# A nanobody against a putative lactoylglutathione lyase relative

The starting design was a 115-residue nanobody that sat against a short helix and a neighbouring strand of its target, a putative Actinomycetes enzyme related to lactoylglutathione lyase. All structures and outcomes here came from computer prediction, and none from experiment.

Target sequence: MSRADSGTGGVQREVREGIVPKVTNLVIDCADLEVMAAFWGGLLGMKATDVSEDWLDLEPLGGNGPCLSFQRVPEGKTKKNRIHLDLGVPDVEAAGKRAESLGATPASPPMGDPSAPFRVWRDPEGNEFCLCTQT

Starting nanobody: QVQLQESGGGLVQAGGSLRLSCAASGSVSIPPTVTWYRQAPGKQREWVATMFKRGLPLYASSVEGRFTLSRDNAKNTVYLQMNSLKPEDTAVYYCNLRLGRENYWGQGTQVTVSS

Predicted starting complex, target first:
């Protein structure tokens, strides 16, 4: 109950009343909604919740966070991402094999502490993300 | 020029079934992405189901397990089989056909589910 109604009620009221913006979506621009939905939906175990002409939503991250969403755009990716997702897994090697079977490619060797490594991967459209050791 | 023909709507008792069709005609050289939407009176249009060009079907949670997409490539047609229909499925159903970068819309077909 560390965030109960002591001292912080102003911030909670401001969010409820719409004064402070709410992060509702993390949007990945892409060329192919089908490829991206199959990969990210498969990898995260998430279903689509809305699909339109150039837009697709998956279930909210962590159950109640922002939606992971895709927007089809005409331009391609030209440089590495300056925002990426870190995905915690108990076994980076096993998770990597699964990610590869879904269409990911490795972007780095395993890195960090050998007992708790991480590895950079690319999704089917070349966006970087990390598989990171977590218990 | 691609033309869309929706069909298969109608009046059905709760628990019944209908099959909607979205047929494309004209110069269609690859299977399109087909999306079904529905709009009940006084409500916003909502996504129902999508069949992507490579065959991945996706369903809204409200219809999953009851509605099934299928495709007949020879007829250039996508079907929405609607089983175990409920009164809340009552709406005008629209198909949208995505072919490359072009979008085509049907005029809508009424589905009415009576209790």
């Amino acid at each position: 109950m560390s965030r109960a109604d002591s001292g912080t009620g102003g911030v909670q009221r401001e969010v409820r009343e719409g004064i402070v913006p709410k992060v509702t979506n993390l949007v990945i621009d892409c060329a192919d909604l089908e490829v991206m939905a199959a990969f990210w939906g498969g990898l995260l175990g998430m279903k689509a919740t809305d699909v339109s002409e150039d837009w697709l939503d998956l279930e909210p991250l962590g159950g109640n966070g922002p939606c992971l969403s895709f927007q089809r755009v005409p331009e391609g990716k030209t440089k590495k991402n300056r925002i990426h997702l870190d995905l915690g897994v108990p076994d980076v090697e096993a998770a990597g094999k699964r990610a590869e079977s879904l269409g990911a490619t490795p972007a780095s060797p395993p890195m960090g502490d050998p007992s708790a490594p991480f590895r950079v991967w690319r999704d089917p459209e070349g966006n970087e993300f990390c598989l990171c050791t977590q218990t | 020029q691609v033309q869309l023909q929706e069909s298969g709507g109608g009046l059905v008792q709760a628990g019944g079934s209908l099959r909607l069709s979205c047929a494309a005609s004209g110069s269609v050289s690859i299977p399109p992405t087909v999306t079904w939407y529905r709009q009940a009176p006084g409500k916003q249009r909502e996504w129902v189901a999508t069949m992507f060009k490579r065959g991945l079907p996706l369903y809204a949670s409200s219809v999953e397990g009851r509605f099934t997409l299928s495709r007949d490539n020879a007829k250039n047609t996508v079907y929405l089989q609607m089983n175990s229909l409920k009164p809340e499925d009552t709406a005008v159903y629209y198909c949208n056909l995505r072919l490359g970068r072009e979008n085509y819309w049907g005029q809508g077909t009424q589905v009415t589910v009576s209790s």

Residues are numbered sequentially along each chain, without an antibody numbering scheme. The nanobody's CDR2 loop met the target's helix around Leu33 and Glu34, while framework Trp47 lay along target residues Ala48 to Val51. Framework Glu64 paired with the target's Lys47, and CDR3 reached the acidic loop holding target Glu53 and Asp54.

Each mutant was compared with the baseline, meaning the best design up to that point. Mutations always refer to the nanobody.

## CDR2 at the helix, and a site in CDR1

The first mutant was Arg54→Lys, in CDR2. The arginine formed salt bridges with the target's Asp32 and Glu34, and it also packed against Glu34 and hydrogen-bonded to it through its backbone. The mutation made predicted binding weaker, and the model found no convincing placement for the nanobody. Lysine kept the positive charge, so arginine's broad guanidinium group may have been needed to engage both carboxylates at once.

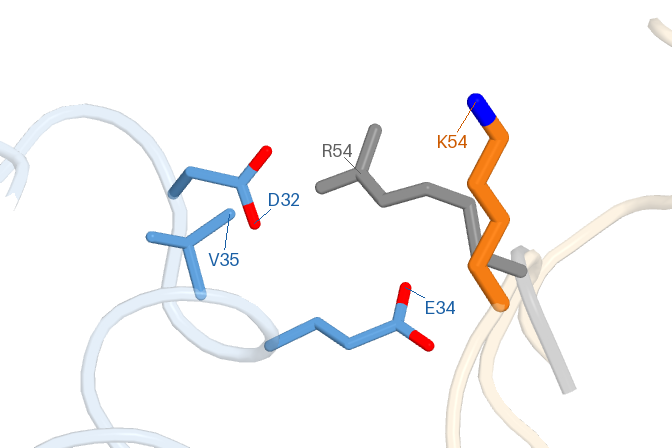
Arg54→Lys overlaid on the baseline pose near target Asp32, Glu34 and Val35, with the old side chain in gray, the new one in orange and target residues in blue. Dashes in these pictures mark polar contacts in a single prediction; the text counts only contacts that most of the models share.

Val34→Thr changed a CDR1 residue that had no consistent contact with the target. Per the model, it probably left recognition intact. Threonine made no steady contact either, and its similar branched shape presumably made it an easy substitute. The baseline kept valine.

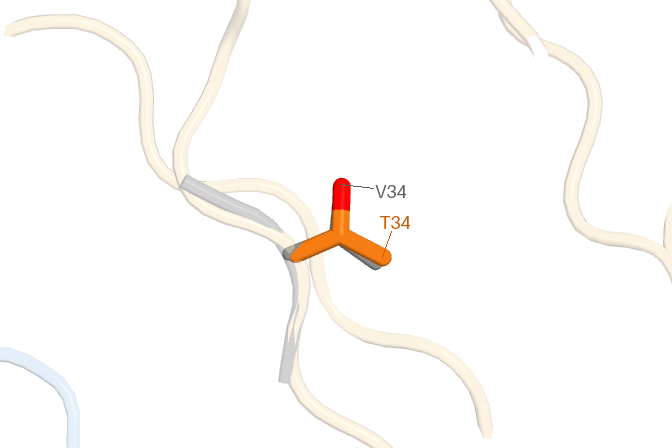
Val34→Thr, with no target residue near enough to show.

Arg54→Tyr put an aromatic ring in place of the side chain bridging target Asp32 and Glu34. This mutant was predicted to bind more loosely than the baseline, and its position on the target was uncertain. Tyrosine can donate a hydrogen bond, but that was probably a poor replacement for two salt bridges.

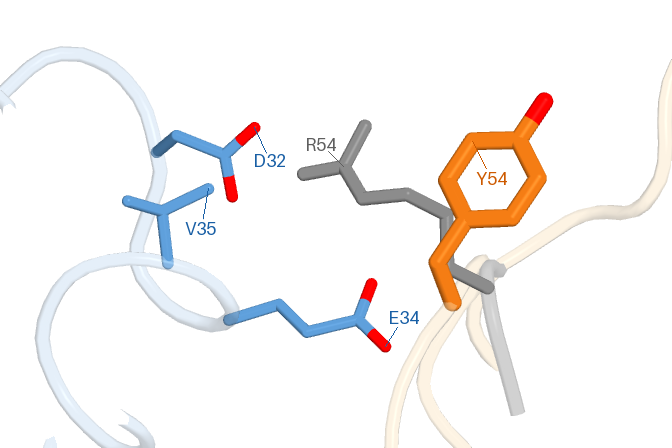
Arg54→Tyr overlaid on the baseline pose beside target Asp32, Glu34 and Val35.

## The strand and the wider CDR2 face

Thr50→Leu enlarged a CDR2 residue that rested against Val51 in the target's strand. The variant was expected to bind less avidly than the baseline, and no reliable complex emerged. Leucine would seem a natural partner for valine, but there may have been too little room for it, or the threonine may have helped hold the local shape.

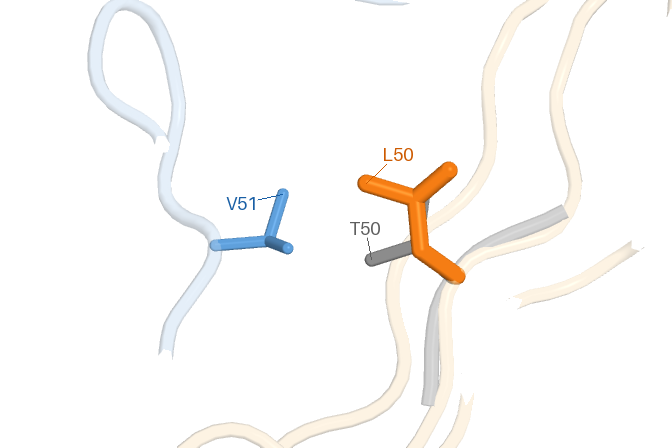
Thr50→Leu overlaid on the baseline pose next to target Val51.

The next mutant combined Arg54→Asn, Leu58→Asn, Tyr59→Phe and Arg98→Tyr. Arg54 held the target's Asp32 and Glu34, Leu58 packed against its Ala48, and Tyr59 just grazed that alanine. In CDR3, Arg98 formed a salt bridge with target Asp54 while lying near the like-charged target Arg72.

In a word, the prediction was worse. The model could not place this nanobody with confidence. Removing positive charges from both acidic patches is a plausible cause, though the four mutations could not be judged separately.

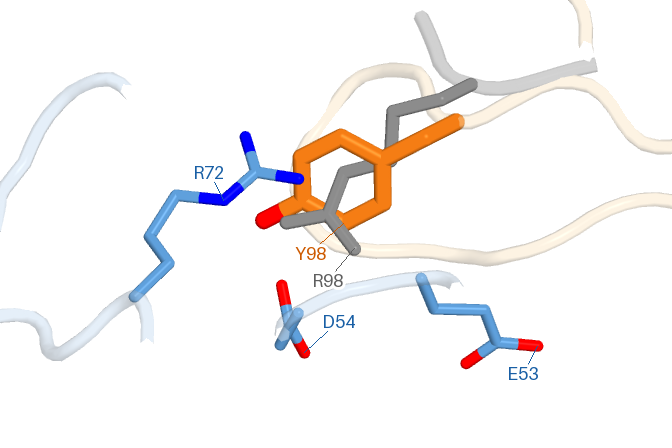
Arg98→Tyr overlaid on the baseline pose near target Glu53, Asp54 and Arg72.

Another mutant carried Phe52→Val, Lys53→Arg, Leu56→Tyr and Asn96→Gly. Phe52 packed against the target's Leu33, Glu34 and Leu56, and Lys53 brushed target Asp32 and Glu34. The nanobody's own Leu56 lay against Glu34 and made a backbone hydrogen bond to it, while Asn96 had no steady partner.

Together the mutations weakened predicted binding and left the pose unresolved. Valine would cover much less hydrophobic surface than phenylalanine, but any of the other changes could have contributed.

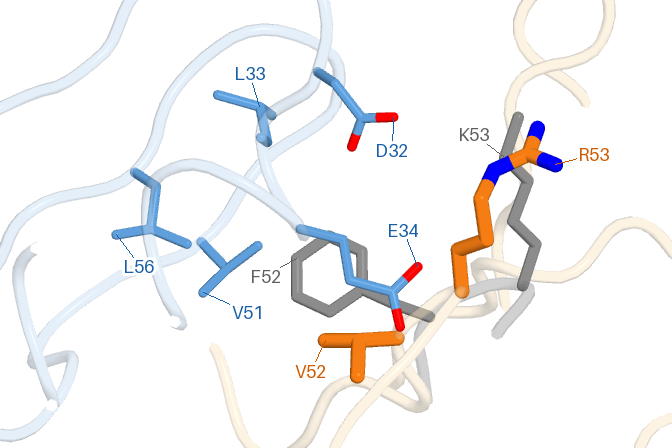
Lys53→Arg and Phe52→Val overlaid on the baseline pose among target Asp32, Leu33, Glu34, Val51 and Leu56.

Phe52→Met changed only the ring that lay against target Leu33, Glu34 and Leu56. According to the model, it probably impaired recognition, and no dependable binding arrangement was found. Methionine is hydrophobic too, which suggests that the site preferred the flat, rigid shape of a phenyl ring to a flexible chain.

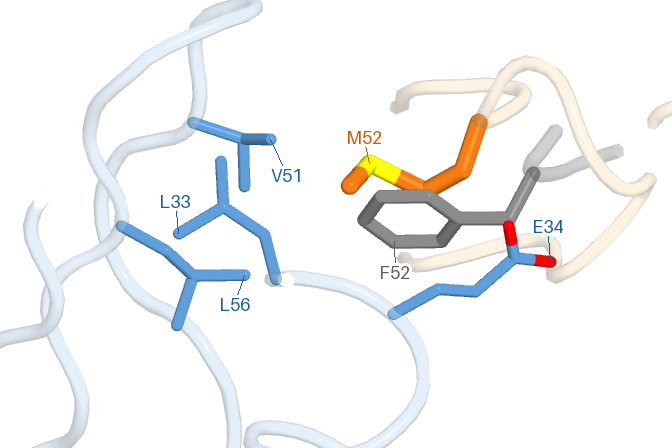
Phe52→Met with target Leu33, Glu34, Val51 and Leu56.

## The two acidic patches and the edge of CDR2

Arg98→His replaced the CDR3 residue that paired with target Asp54, close to target Arg72. The computed result was likely looser binding than the baseline, with no well-defined pose. Histidine is shorter and mostly uncharged at neutral pH, so it probably could not maintain the salt bridge.

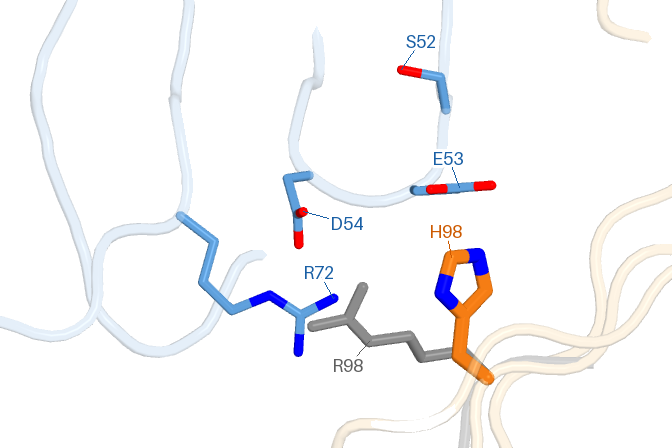
Arg98→His overlaid on the baseline pose near target Ser52, Glu53, Asp54 and Arg72.

Arg54→Leu offered a hydrophobic side chain where arginine had paired with target Asp32 and Glu34. This variant was likely, by prediction, to bind less avidly than the baseline, and its placement was doubtful. With lysine, tyrosine and leucine all falling short, the site appeared to need both arginine's charge and its geometry.

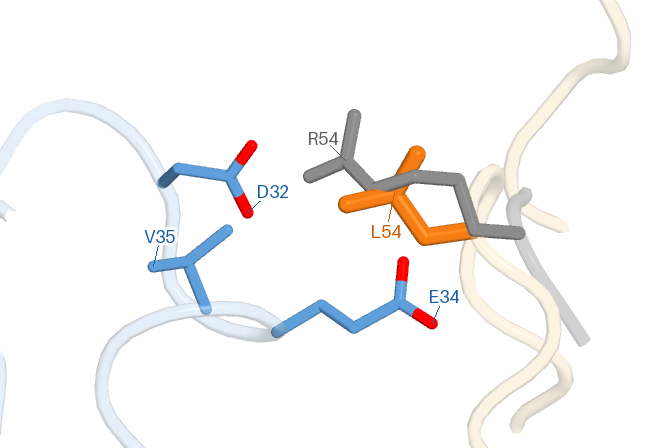
Arg54→Leu beside target Asp32, Glu34 and Val35.

Tyr59→His altered a CDR2 residue that only skimmed target Ala48. The model's verdict, in a word, was worse, and it gave no trustworthy pose. So faint a contact does not explain the result, although the tyrosine may have supported the nanobody's own structure.

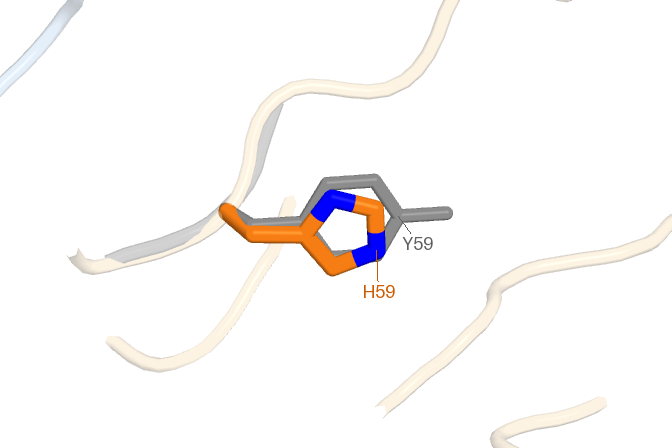
Tyr59→His overlaid on the baseline pose, with no target residue within drawing range.

## CDR3 and CDR1

One mutant brought together Ile30→Ser, Arg98→Lys, Arg101→Asp and Asn103→Gly. Ile30 in CDR1 and Arg101 in CDR3 had no consistent target contacts. Arg98 paired with target Asp54 near Arg72, and Asn103 packed against target Glu53.

The combination made predicted binding stronger, and all four mutations entered the baseline. Lys98 now formed salt bridges with both Glu53 and Asp54 and packed against Glu53, though it remained close to Arg72. Gly103 only brushed Glu53, Ser30 and Asp101 made no steady contacts, and Leu58 lost its packing against target Ala48. The added salt bridge may have helped, as may the removal of a positive charge from a loop near Arg72, but no mutation was tested alone.

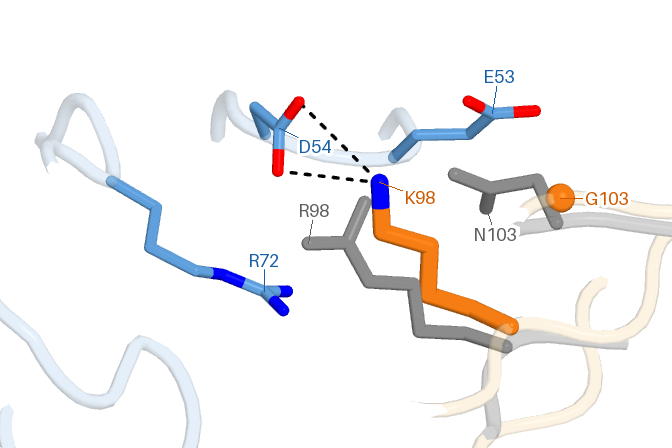
Arg98→Lys and Asn103→Gly near target Glu53, Asp54 and Arg72.

Pro32→Asn changed a CDR1 residue with no regular target partner. Per the model, it probably impaired recognition severely, leaving no credible complex. No direct contact accounts for this. Proline restricts the backbone, so it may have held CDR1 in a shape that supported the neighbouring loops.

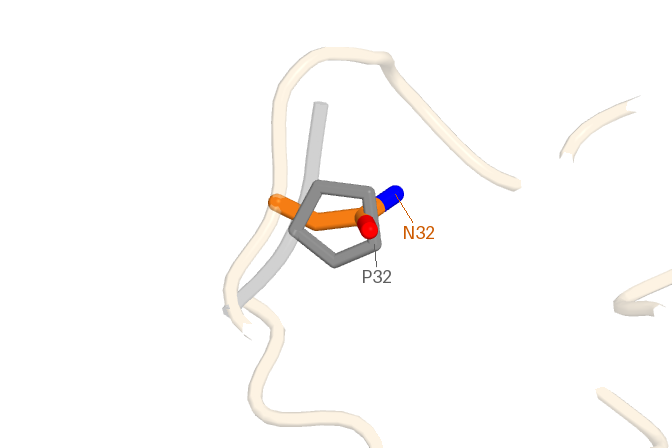
Pro32→Asn overlaid on the baseline pose, with no target residue close enough to appear.

## Between the helix and the strand

Phe52→Tyr added a hydroxyl to the ring packed against target Leu33, Glu34 and Leu56. The mutant came out as likely far looser than the baseline in the prediction, and the model could not settle on a pose. The hydroxyl may have been crowded, or buried without a hydrogen-bonding partner. Taken with the methionine result, this pointed to a close fit around phenylalanine.

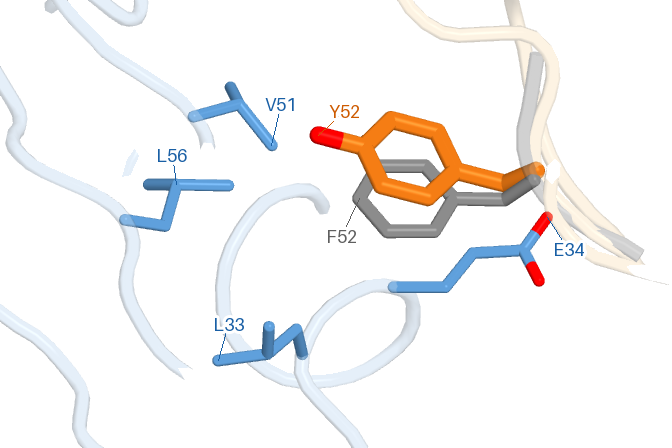
Phe52→Tyr overlaid on the baseline pose among target Leu33, Glu34, Val51 and Leu56.

Leu58→Trp enlarged a residue that, in this baseline, lightly touched the target's Ala48, Val51 and Leu56. The variant was expected to bind far less avidly, and it had no reliable placement. Light contact evidently need not mean spare room, and the bulky indole probably did not fit between the helix and the strand.

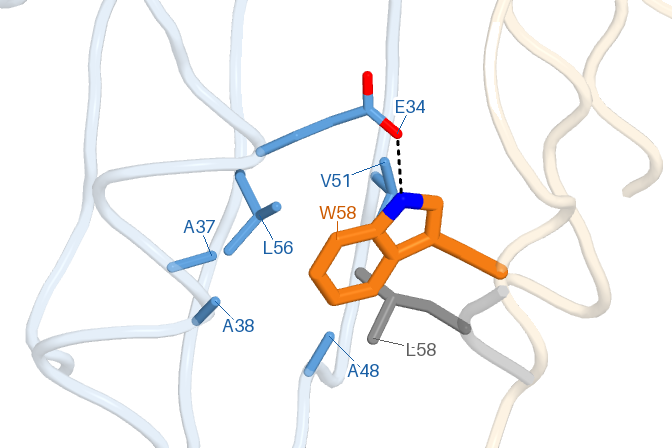
Leu58→Trp with target Glu34, Ala37, Ala38, Ala48, Val51 and Leu56.

## The rim of the interface

Gly103→Ser added a small polar side chain where glycine had grazed target Glu53. The predicted effect, in a word, was neutral. Serine did form a hydrogen bond with Glu53, but such a bond may gain little when it merely replaces one to water. Glycine stayed in the baseline.

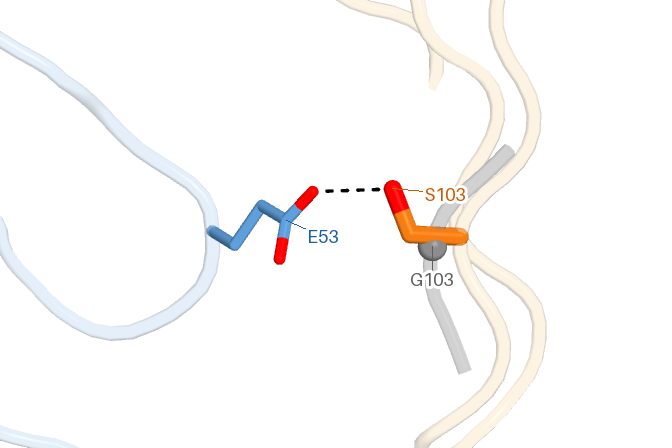
Gly103→Ser next to target Glu53.

Lys53→Ser shortened a CDR2 residue that made only glancing contact with target Asp32 and Glu34. It strengthened predicted binding and was carried forward. Ser53 just brushed Glu34, while Leu58 regained its packing against target Ala48. Despite the nearby acids, the lysine had formed no salt bridge, and removing its long side chain may have let the loop seat better.

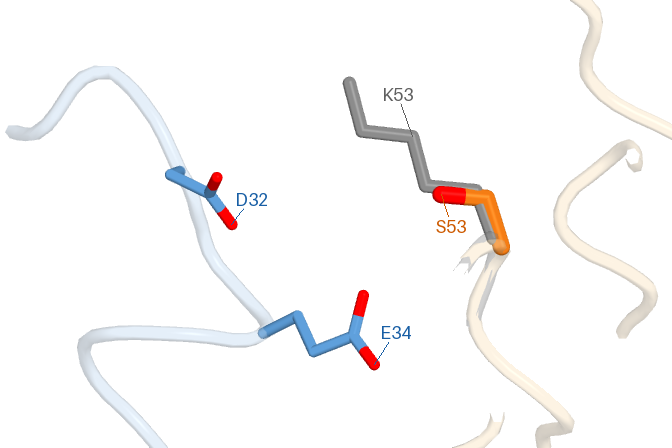
Lys53→Ser beside target Asp32 and Glu34.

Ser53→Ala, Gly55→Ser, Leu58→Tyr and Gly103→Asp were then tried together. Ser53 skimmed target Glu34, and the backbone of Gly55 hydrogen-bonded to the same glutamate. Leu58 packed against target Ala48, and Gly103 lightly touched target Glu53.

The model indicated that this set probably damaged recognition badly, and it produced no convincing pose. Tyr58 may have been too bulky, as tryptophan seemed to be. Ser55 could have strained a turn suited to glycine, and Asp103 could have been repelled by Glu53, but these possibilities were not separated.

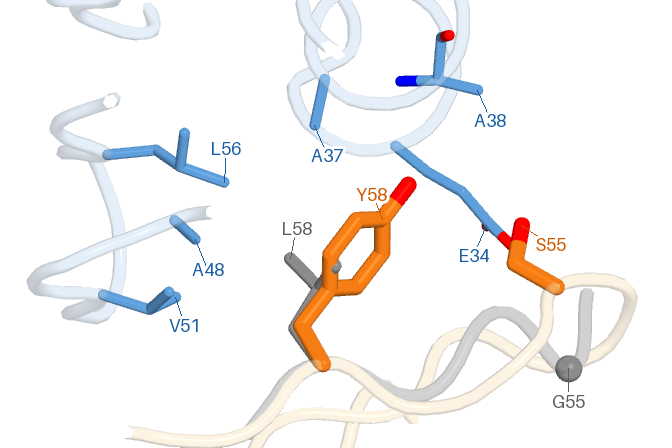
Leu58→Tyr and Gly55→Ser overlaid on the baseline pose near target Glu34, Ala37, Ala38, Ala48, Val51 and Leu56.

Pro57→Glu changed a CDR2 residue with no steady target contact. The computed outcome was likely tighter binding than the baseline, and the mutation was kept. Glu57 had no steady contact either, so direct interactions do not explain the gain. Releasing proline's backbone constraint may have helped the adjacent residues settle.

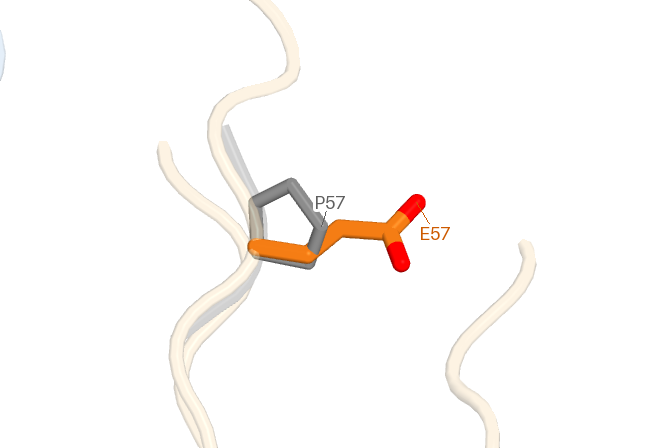
Pro57→Glu, with no target residue near enough to draw.

## The whole interface

The best design carried Ile30→Ser, Lys53→Ser, Pro57→Glu, Arg98→Lys, Arg101→Asp and Asn103→Gly. It was predicted to bind far better than the starting nanobody, with a confidently modelled interface.

Final nanobody: QVQLQESGGGLVQAGGSLRLSCAASGSVSSPPTVTWYRQAPGKQREWVATMFSRGLELYASSVEGRFTLSRDNAKNTVYLQMNSLKPEDTAVYYCNLKLGDEGYWGQGTQVTVSS

The original CDR2 contacts with the helix remained. Beyond the Lys98 salt bridges, Asp101 now paired with target Arg72, Asn96 packed against and hydrogen-bonded to target Glu53, and framework Tyr37 hydrogen-bonded to the backbone of target Val51. These three contacts could not be credited to any single mutation.

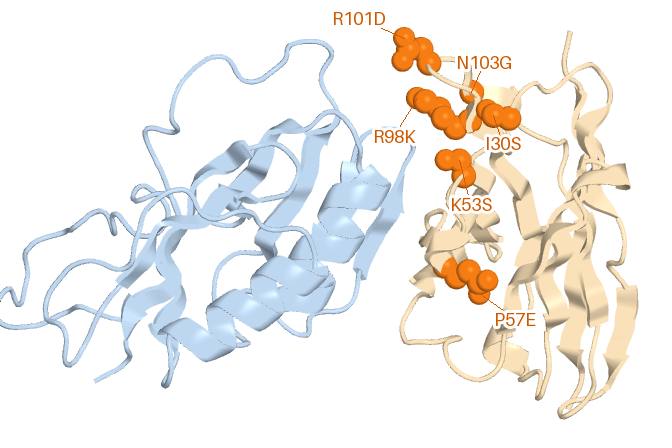
The final complex, with the target in pale blue, the nanobody in pale orange and the side chains that differ from the start as orange spheres.

## What this target wants

At the target's helix, the predictions favored arginine at nanobody position 54 for the Asp32 and Glu34 pair, and phenylalanine at 52 for the hydrophobic patch of Leu33 and Leu56. The backbone of nanobody residues 54 to 56 also held Glu34. Along the strand, the preferred design kept Trp47, a compact Thr50 and a medium-sized Leu58, with Glu64 pairing with target Lys47.

In CDR3, the predictions favored complementary charges: a long, positive side chain at 98 for target Glu53 and Asp54, and, in the best design, aspartate at 101 for target Arg72. In CDR2, they preferred serine to lysine at 53 and glutamate to proline at 57.

The changes to avoid, by these predictions, were replacing Arg54 or Phe52 even with close relatives, adding bulk at 50 or 58, and giving up the positive charge at 98. Pro32 and Tyr59 were also best left in place, although they made little or no contact with the target.